An isoleucine on a β-strand, flanked in sequence by an arginine and a second isoleucine, marks this site on the type II secretion system protein E domain-containing protein of Oenococcus oeni. The binder is a 126-residue nanobody. All structures and outcomes here come from computational prediction of the interface, not from measurement.

Target sequence: MQNYFKSLLKEAVDSNSTDIYLLPDEEHYQIKFHDGSRPRSFRIISKLIATKLFSFLKFRAQMNITENRRPQMGSMDWSLDKQNLSLRISTVGDFKNQETMVIRFFMIVKSTISFG

Starting nanobody: QVQLVESGGGLVQPGGSLRLSCAASGFSLTSYPISVTGWFRQAPGQGLEAVAAISSKSGKTYYADSVKGRFTISRDNSKNTLYLQMNSLRAEDTAVYYCAAEDDDRDSGSYGYAYWGQGTLVTVSS

In silico complex, binder last:
């Protein structure tokens, strides 16, 4: 699952996105890559893959893995190639108990002055 | 041995039509563990762009905004073949087109898809 999430973050960065939405869609999840207001790219994944991804991210972000309905937020850092990313993750269940996740990420810019 | 083979690419004038085929072997497009199949394209100097996808189970289809109303993804289950009907072609549709399949038992690979074809070139030019 680590390599799978790395590929999602890489697509988000390469498409100049700031947000990744994981949205339930019947037996699938739709992953949307947005710059905050407009779509940049998409993927369609099975519910099985989505379930594994939710559990992986909740664990890494120190969220309650078994809570699928109440709003939750978590955070984590992620190293992508030579870039450090700060991720804020939120989840909520809808009225059909189908969970949505939003990942917002920021580049962490290192100062070159501190390296002399 | 799993294989995807695209065909049907070529040179076509703007406003023209072209039909791409993707023959699958070594697995079924509609059976576990395959869950989604679709088309991607890559224009010169550009990244990969998702074009269209179809659910193995339900047959629900998904399209990029740039191709909605012009392109249609479909499949023939008896021939284990995926299609992309491209109508009202524009110069910006010029790209190498790839078919791909997601395998629920394999959660690695490029853009989350486990299997990829070699690609077929579509050129839209006067």
């Amino acid at each position: 699952m680590q390599n799978y999430f790395k590929s999602l973050l890489k697509e988000a960065v390469d498409s100049n996105s700031t947000d990744i939405y994981l949205l339930p869609d019947e037996e699938h999840y739709q992953i949307k890559f947005h710059d905050g207001s407009r779509p940049r790219s998409f993927r369609i994944i099975s519910k099985l893959i989505a379930t594994k991804l939710f559990s992986f991210l909740k664990f890494r972000a120190q969220m309650n893995i078994t809570e699928n309905r109440r709003p939750q937020m978590g955070s984590m850092d992620w190293s992508l190639d030579k870039q450090n990313l700060s991720l804020r993750i939120s989840t909520v269940g809808d009225f059909k108990n189908q969970e949505t996740m939003v990942i917002r990420f920021f580049m962490i810019v290192k100062s070159t002055i501190s390296f002399g | 041995q799993v294989q995807l083979v695209e065909s049907g690419g070529g040179l076509v004038q703007p406003g023209g039509s072209l039909r791409l085929s993707c023959a699958a072997s070594g697995f079924s497009l509609t059976s576990y563990p395959i869950s989604v199949t679709g088309w991607f394209r890559q224009a010169p100097g550009q990244g990969l762009e998702a074009v269209a996808a179809i659910s193995s189970k339900s047959g629900k289809t998904y399209y990029a905004d740039s191709v909605k109303g012009r392109f249609t993804i479909s499949r023939d289950n008896s021939k284990n073949t995926l299609y992309l009907q491209m109508n009202s072609l524009r110069a910006e549709d010029t790209a190498v087109y790839y078919c791909a399949a997601e395998d629920d038992d394999r959660d690695s690979g490029s853009y989350g898809y486990a299997y990829w074809g070699q690609g077929t070139l579509v050129t839209v030019s006067s």

Numbering is sequential along each chain, not by an antibody scheme. In the starting model, binder V36, A53 and Y62 gather around that isoleucine, target I44. CDR2 meets the acidic target residues D25 and E27, while CDR3 reaches target R43, I45, S46 and L48. Each candidate makes substitutions in the working design, the best nanobody so far, and is compared with it.

Does D107K with G112F improve, impair or maintain binding?

Prediction: It likely impairs binding severely. In CDR3, D107 rests against target M1, and G112 grazes target Y4, S7 and R43. The candidate cannot be placed confidently on the target. Either the charge reversal or the added ring could be responsible.

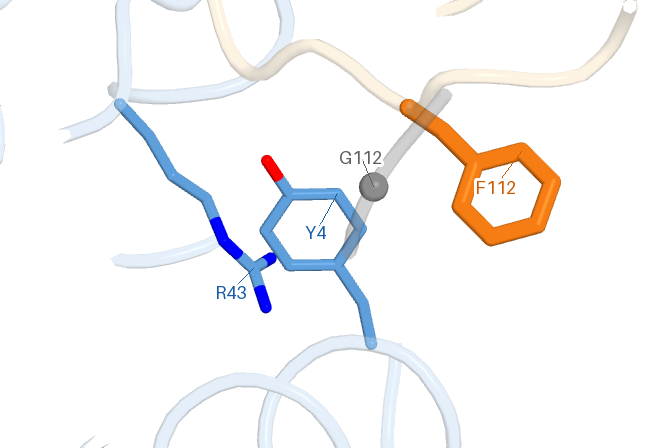
G112F is laid onto the earlier pose, with the old residue gray, the new one orange, and target Y4 and R43 blue. In every panel, a dashed line is a polar contact in that particular model; a bond that most other predictions lack is treated as absent in the text.

What consequence does Y113R have for binding?

Prediction: Binding becomes much weaker. This CDR3 tyrosine only brushes target I44, yet arginine leaves no reliable binding arrangement. A positive charge may be a poor substitute for an aromatic ring beside that nonpolar side chain.

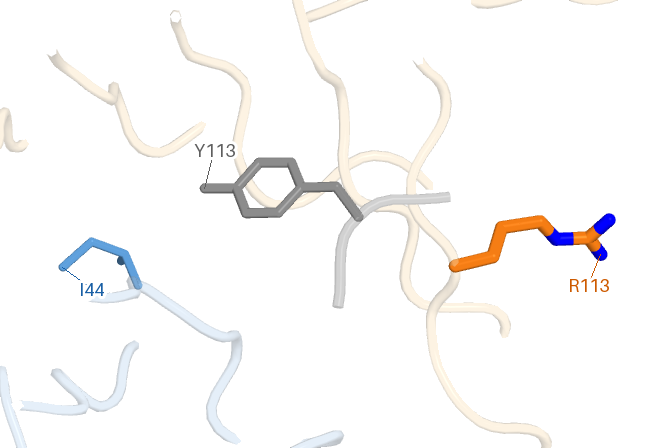
Y113R is laid onto the earlier pose beside target I44.

What is the net effect of S35A on binding?

Prediction: Essentially none. S35 in CDR1 lightly touches target H28 and S46, and alanine still grazes the latter. The hydroxyl seems to contribute little. The working design keeps serine.

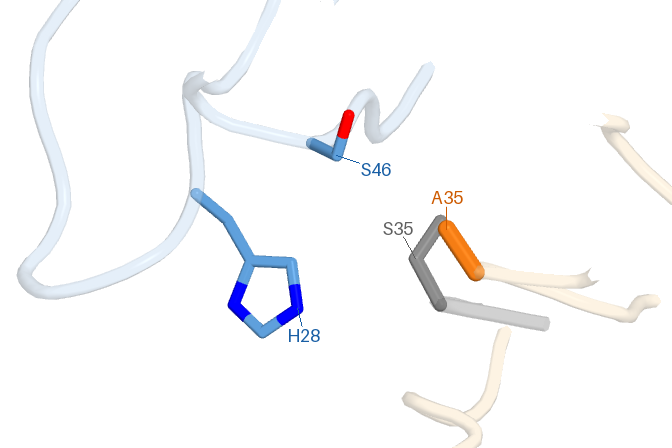
S35A is shown with target H28 and S46.

Does V36Y make the nanobody less effective at binding?

Prediction: Yes, far less effective. V36 in CDR1 sits against target I44, and with tyrosine the complex becomes uncertain. The much larger ring probably crowds a space that suits valine.

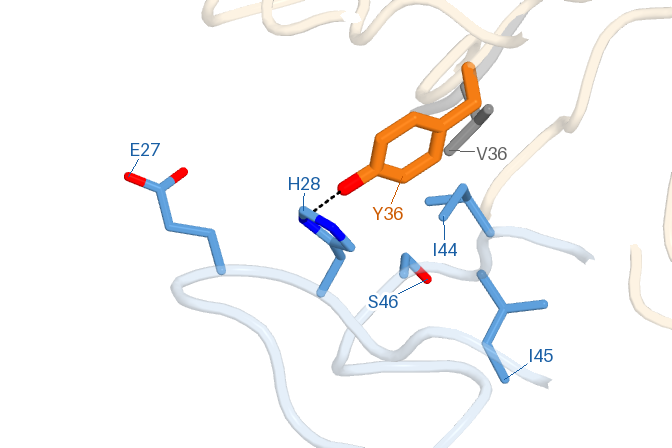
V36Y is shown with target E27, H28, I44, I45 and S46.

What is the effect of G112P on binding, in brief?

Prediction: Strongly negative. Glycine skims target Y4, S7 and R43, while the proline candidate has no dependable placement. Such light contacts do not explain the loss, though proline's restricted backbone may not suit CDR3 in this sequence.

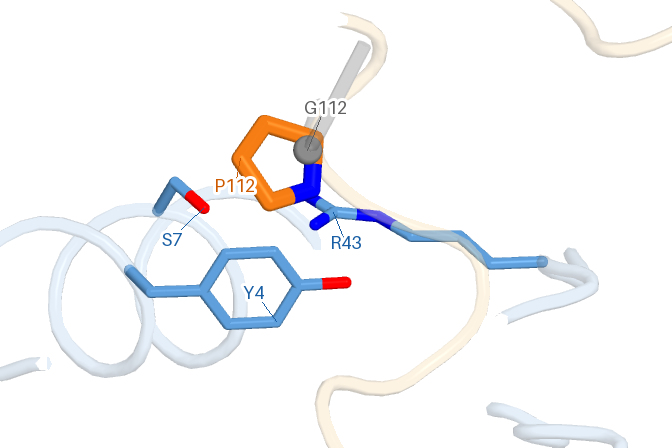
G112P is laid onto the earlier pose near target Y4, S7 and R43.

Does S35T with G109I bring about stronger binding?

Prediction: No, binding weakens greatly. Binder S35 just reaches target H28 and S46, and G109 in CDR3 just reaches target S7. No convincing complex emerges afterward. Both substitutions add branching near the backbone, which may be hard to accommodate, but their effects cannot be separated.

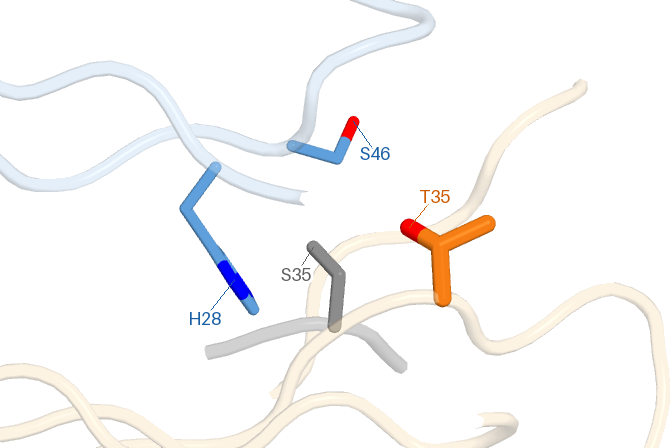
S35T is shown with target H28 and S46.

Does E102G improve, impair or maintain binding?

Prediction: It likely impairs binding. E102 in CDR3 lies against target I45 and hydrogen-bonds to the backbone of target S46. Glycine has no side chain to do either job, which plausibly explains the candidate's uncertain placement. The starting nanobody remains the working design.

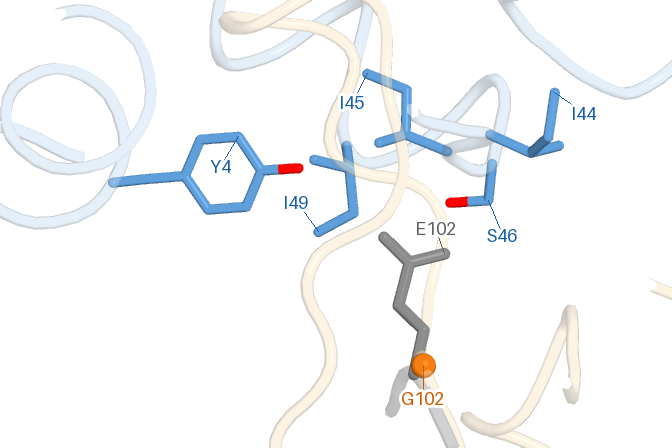
E102G is laid onto the earlier pose among target Y4, I44, I45, S46 and I49.

What consequence does D104P have for binding?

Prediction: Binding becomes stronger. D104 in CDR3 hydrogen-bonds to target S46 and touches target L48. Proline gives up that bond but nestles against target S46, L48 and I49. A nonpolar side chain probably suits this leucine and isoleucine patch better than a carboxylate does. D104P joins the working design.

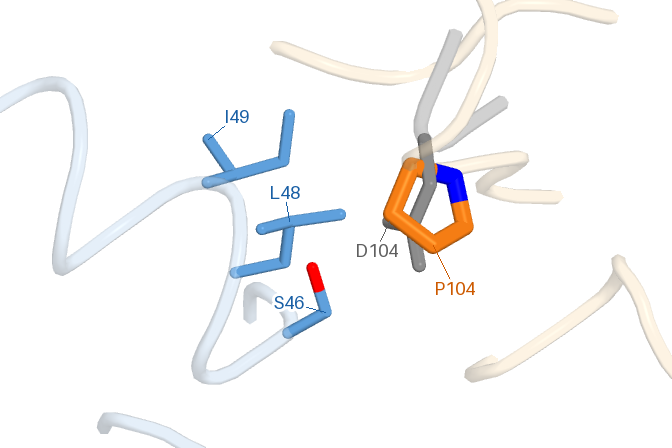
D104P is shown with target S46, L48 and I49.

What is the net effect of Y62R on binding?

Prediction: A large net loss. Y62 in CDR2 hydrogen-bonds to target D25 and lies across target D25, Q30 and I44. Arginine might seem a natural partner for the aspartate, but it yields no trustworthy complex. Uncharged packing beside target I44 may matter more here.

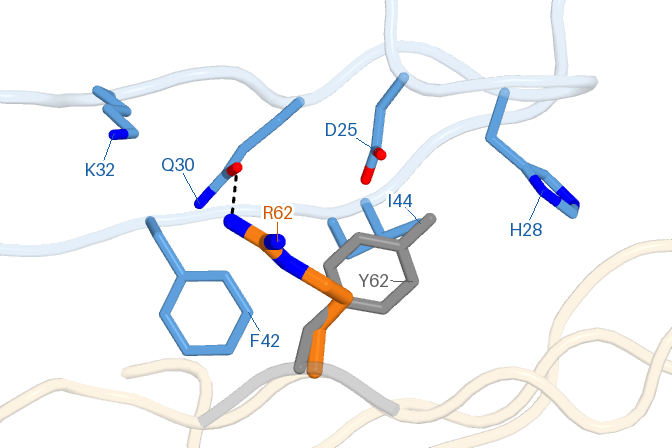
Y62R is shown with target D25, H28, Q30, K32, F42 and I44.

Does K60R make the nanobody less effective at binding?

Prediction: No, about equally effective. K60 in CDR2 forms a salt bridge with target D25, and arginine bridges to both D25 and E26 of the target. Either positive side chain appears adequate for this acidic stretch, so the extra partner brings no clear benefit. Lysine stays.

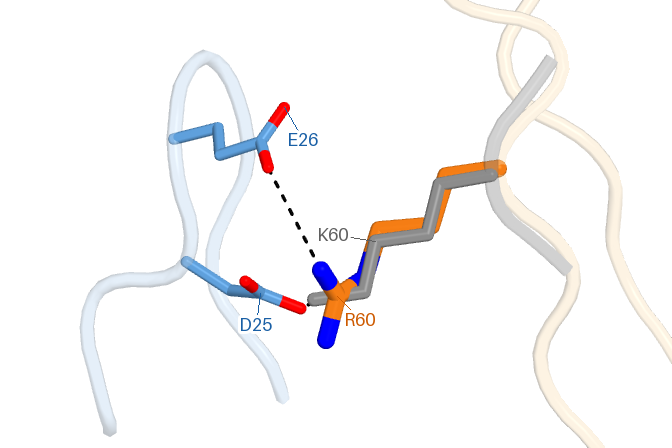
K60R is shown with target D25 and E26.

What is the effect of K57N on binding?

Prediction: Neutral. K57 in CDR2 scarcely meets target E27, and asparagine makes no lasting contact. Despite their opposite charges, the lysine and glutamate apparently gain little from each other. The substitution is not kept.

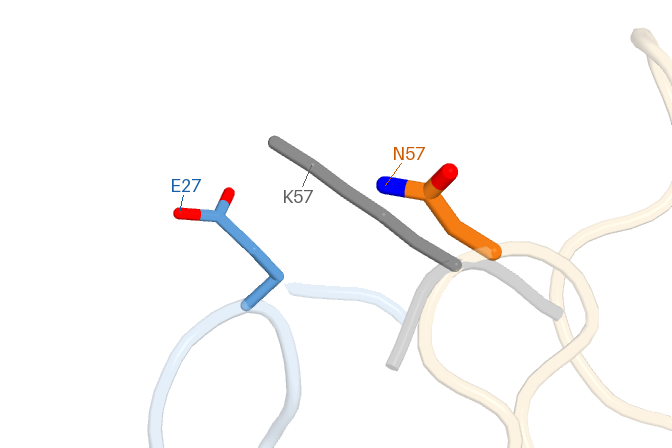
K57N is shown with target E27.

Does G112P, made in the current working design, bring about stronger binding?

Prediction: Yes, stronger binding results. Glycine grazes target Y4, and proline lightly touches target Y4 and R43. More changes nearby: binder Y111 trades packing against target R43 for target Y4, binder F40 meets target R43, and binder Y62 meets target F42.

The only difference from the earlier G112P candidate is D104P, so the effect of one proline depends on the other, perhaps because together they favor a different CDR3 shape. The working design now carries both.

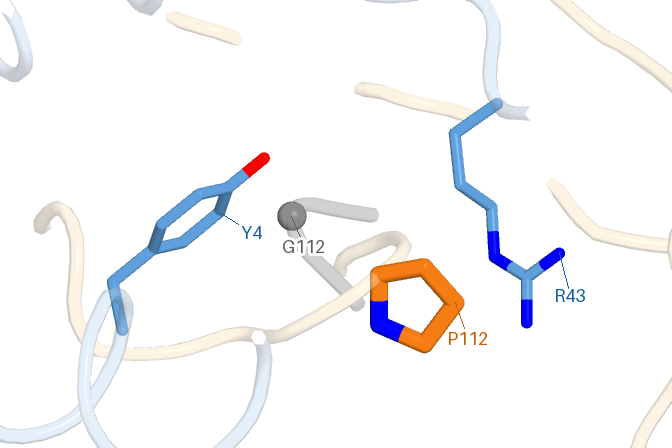
G112P is shown with target Y4 and R43.

Does G109A improve, impair or maintain binding?

Prediction: It likely maintains binding. Binder G109 skims target N3 and Y4, whereas alanine has no consistent partner. Binder Y62 also loses touch with target F42 at no evident cost, suggesting these contacts are dispensable. Glycine stays.

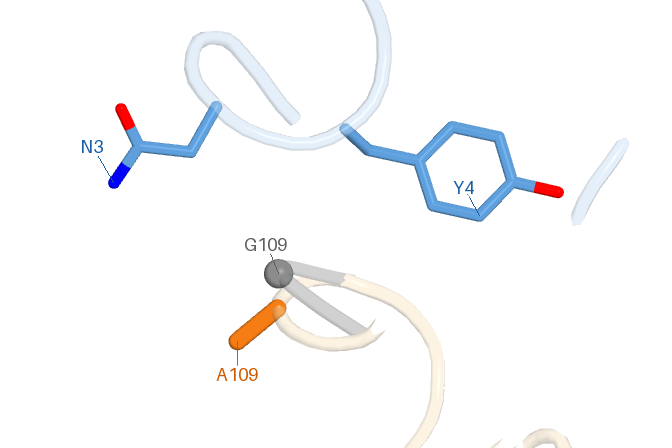
G109A is shown with target N3 and Y4.

What consequence does Y62I with Y111D have for binding?

Prediction: Binding becomes stronger. At binder position 62, isoleucine gives up the hydrogen bond to target D25 and the contact with target F42, but fits against target D25, H28, Q30 and I44. In CDR3, Y111 lies along target Y4, S7, L8 and E11, hydrogen-bonding to the last. Aspartate exchanges all this for a salt bridge with target R43.

The whole nanobody also shifts. Its framework residues L48 and E49 reach target R40, and its V36 moves from target I44 to target S46. Binder A50 leaves target F42, and binder K60 loses its bridge to target D25. The gain may reflect compact packing, charge pairing or the new seating, so neither substitution earns the credit alone. Both are carried forward.

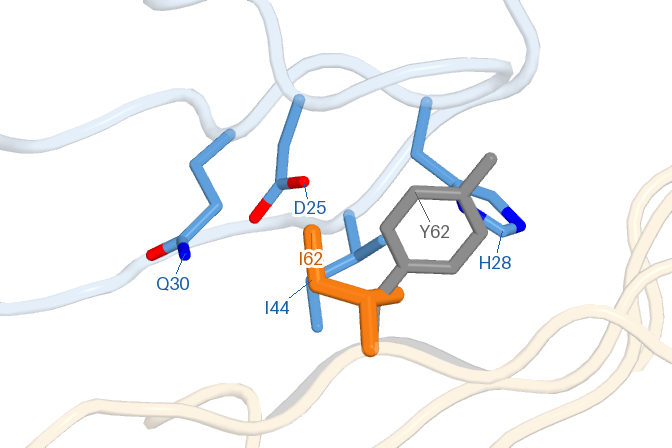
Y62I is shown with target D25, H28, Q30 and I44, with the old binder laid onto the new pose.

What is the net effect of S58T on binding?

Prediction: Little or none. Threonine preserves this CDR2 serine's hydrogen bond to target E27 and adds packing there, while binder S55 loses its hydrogen bond to target H28. The changes may offset each other, and serine stays.

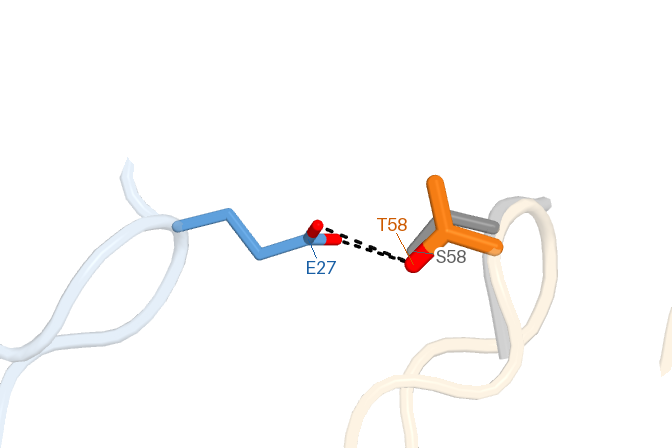
S58T is shown with target E27.

Does P104M make the nanobody less effective at binding?

Prediction: No, about equally effective. Binder P104 now touches target L48 and I49, and its backbone hydrogen-bonds to target K52. Methionine retains only the contact with target L48, which suggests that nonpolar character matters more here than the proline ring itself. Proline stays.

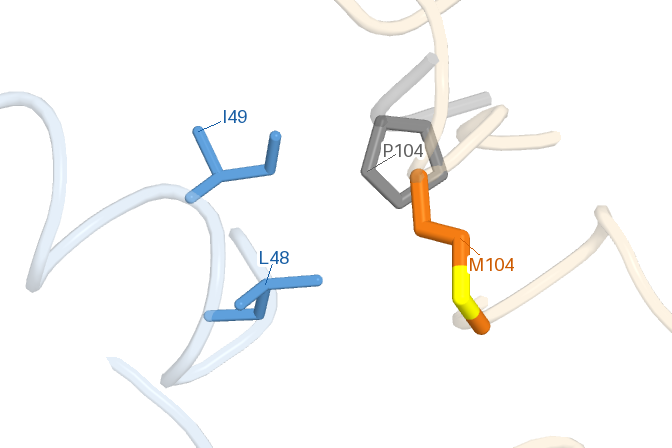
P104M is shown with target L48 and I49.

What is the effect of S58W with Y113R on binding, in brief?

Prediction: Strongly negative. Binder S58 hydrogen-bonds to target E27, while binder Y113 now rests on target R43 and I44 and hydrogen-bonds to the latter's backbone. The candidate finds no reliable position and is dropped. Y113R alone is damaging in the starting nanobody and could account for the loss, leaving tryptophan's share unknown.

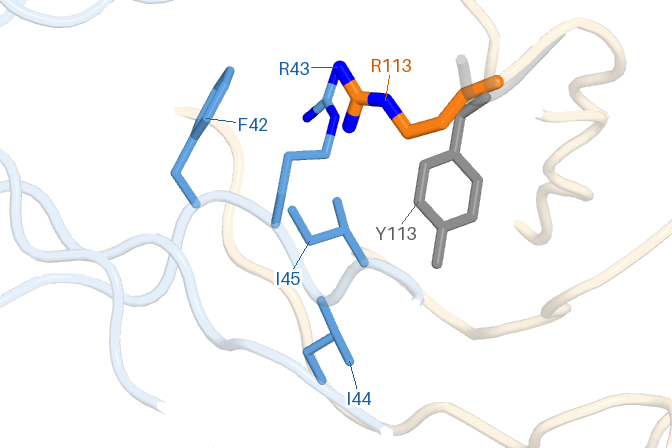
Y113R is laid onto the earlier pose near target F42, R43, I44 and I45.

The best design overall carries Y62I, D104P, Y111D and G112P. It is predicted to bind far better than the start, with a confidently modelled interface.

Final nanobody: QVQLVESGGGLVQPGGSLRLSCAASGFSLTSYPISVTGWFRQAPGQGLEAVAAISSKSGKTIYADSVKGRFTISRDNSKNTLYLQMNSLRAEDTAVYYCAAEDPDRDSGSDPYAYWGQGTLVTVSS

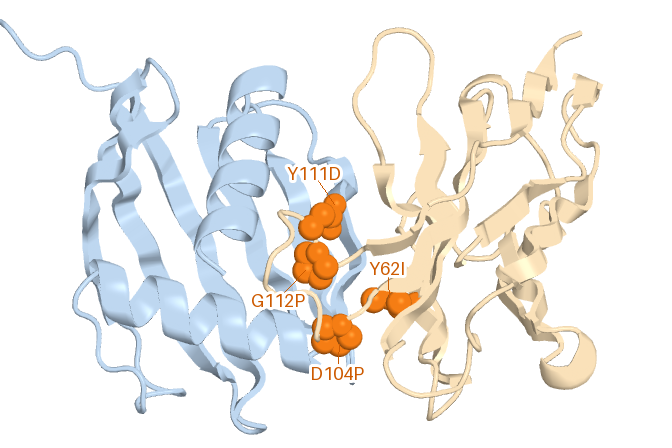
The final complex shows the target in pale blue, the binder in pale orange and the substituted side chains as orange spheres.

Against this target, the predictions favor nonpolar cover for target I44, supplied by binder A50, A53, I62 and the aromatic Y113. They also favor proline or methionine at binder position 104, beside target L48, and proline at 112 once P104 is present. Around this core, modelled salt bridges pair binder D111 with target R43, binder D107 with target K52, binder D65 with target K32, and binder K60 with target E26, though no candidate isolates their contributions. Binder E102 hydrogen-bonds to target S46, and small hydroxyl side chains at binder positions 55 and 58 suit target E27.

In the binder, the predictions argue against arginine at 62 or 113, a bulky ring at 36, and removing the side chain at 102. They favor judging each CDR3 substitution in the context of the whole loop.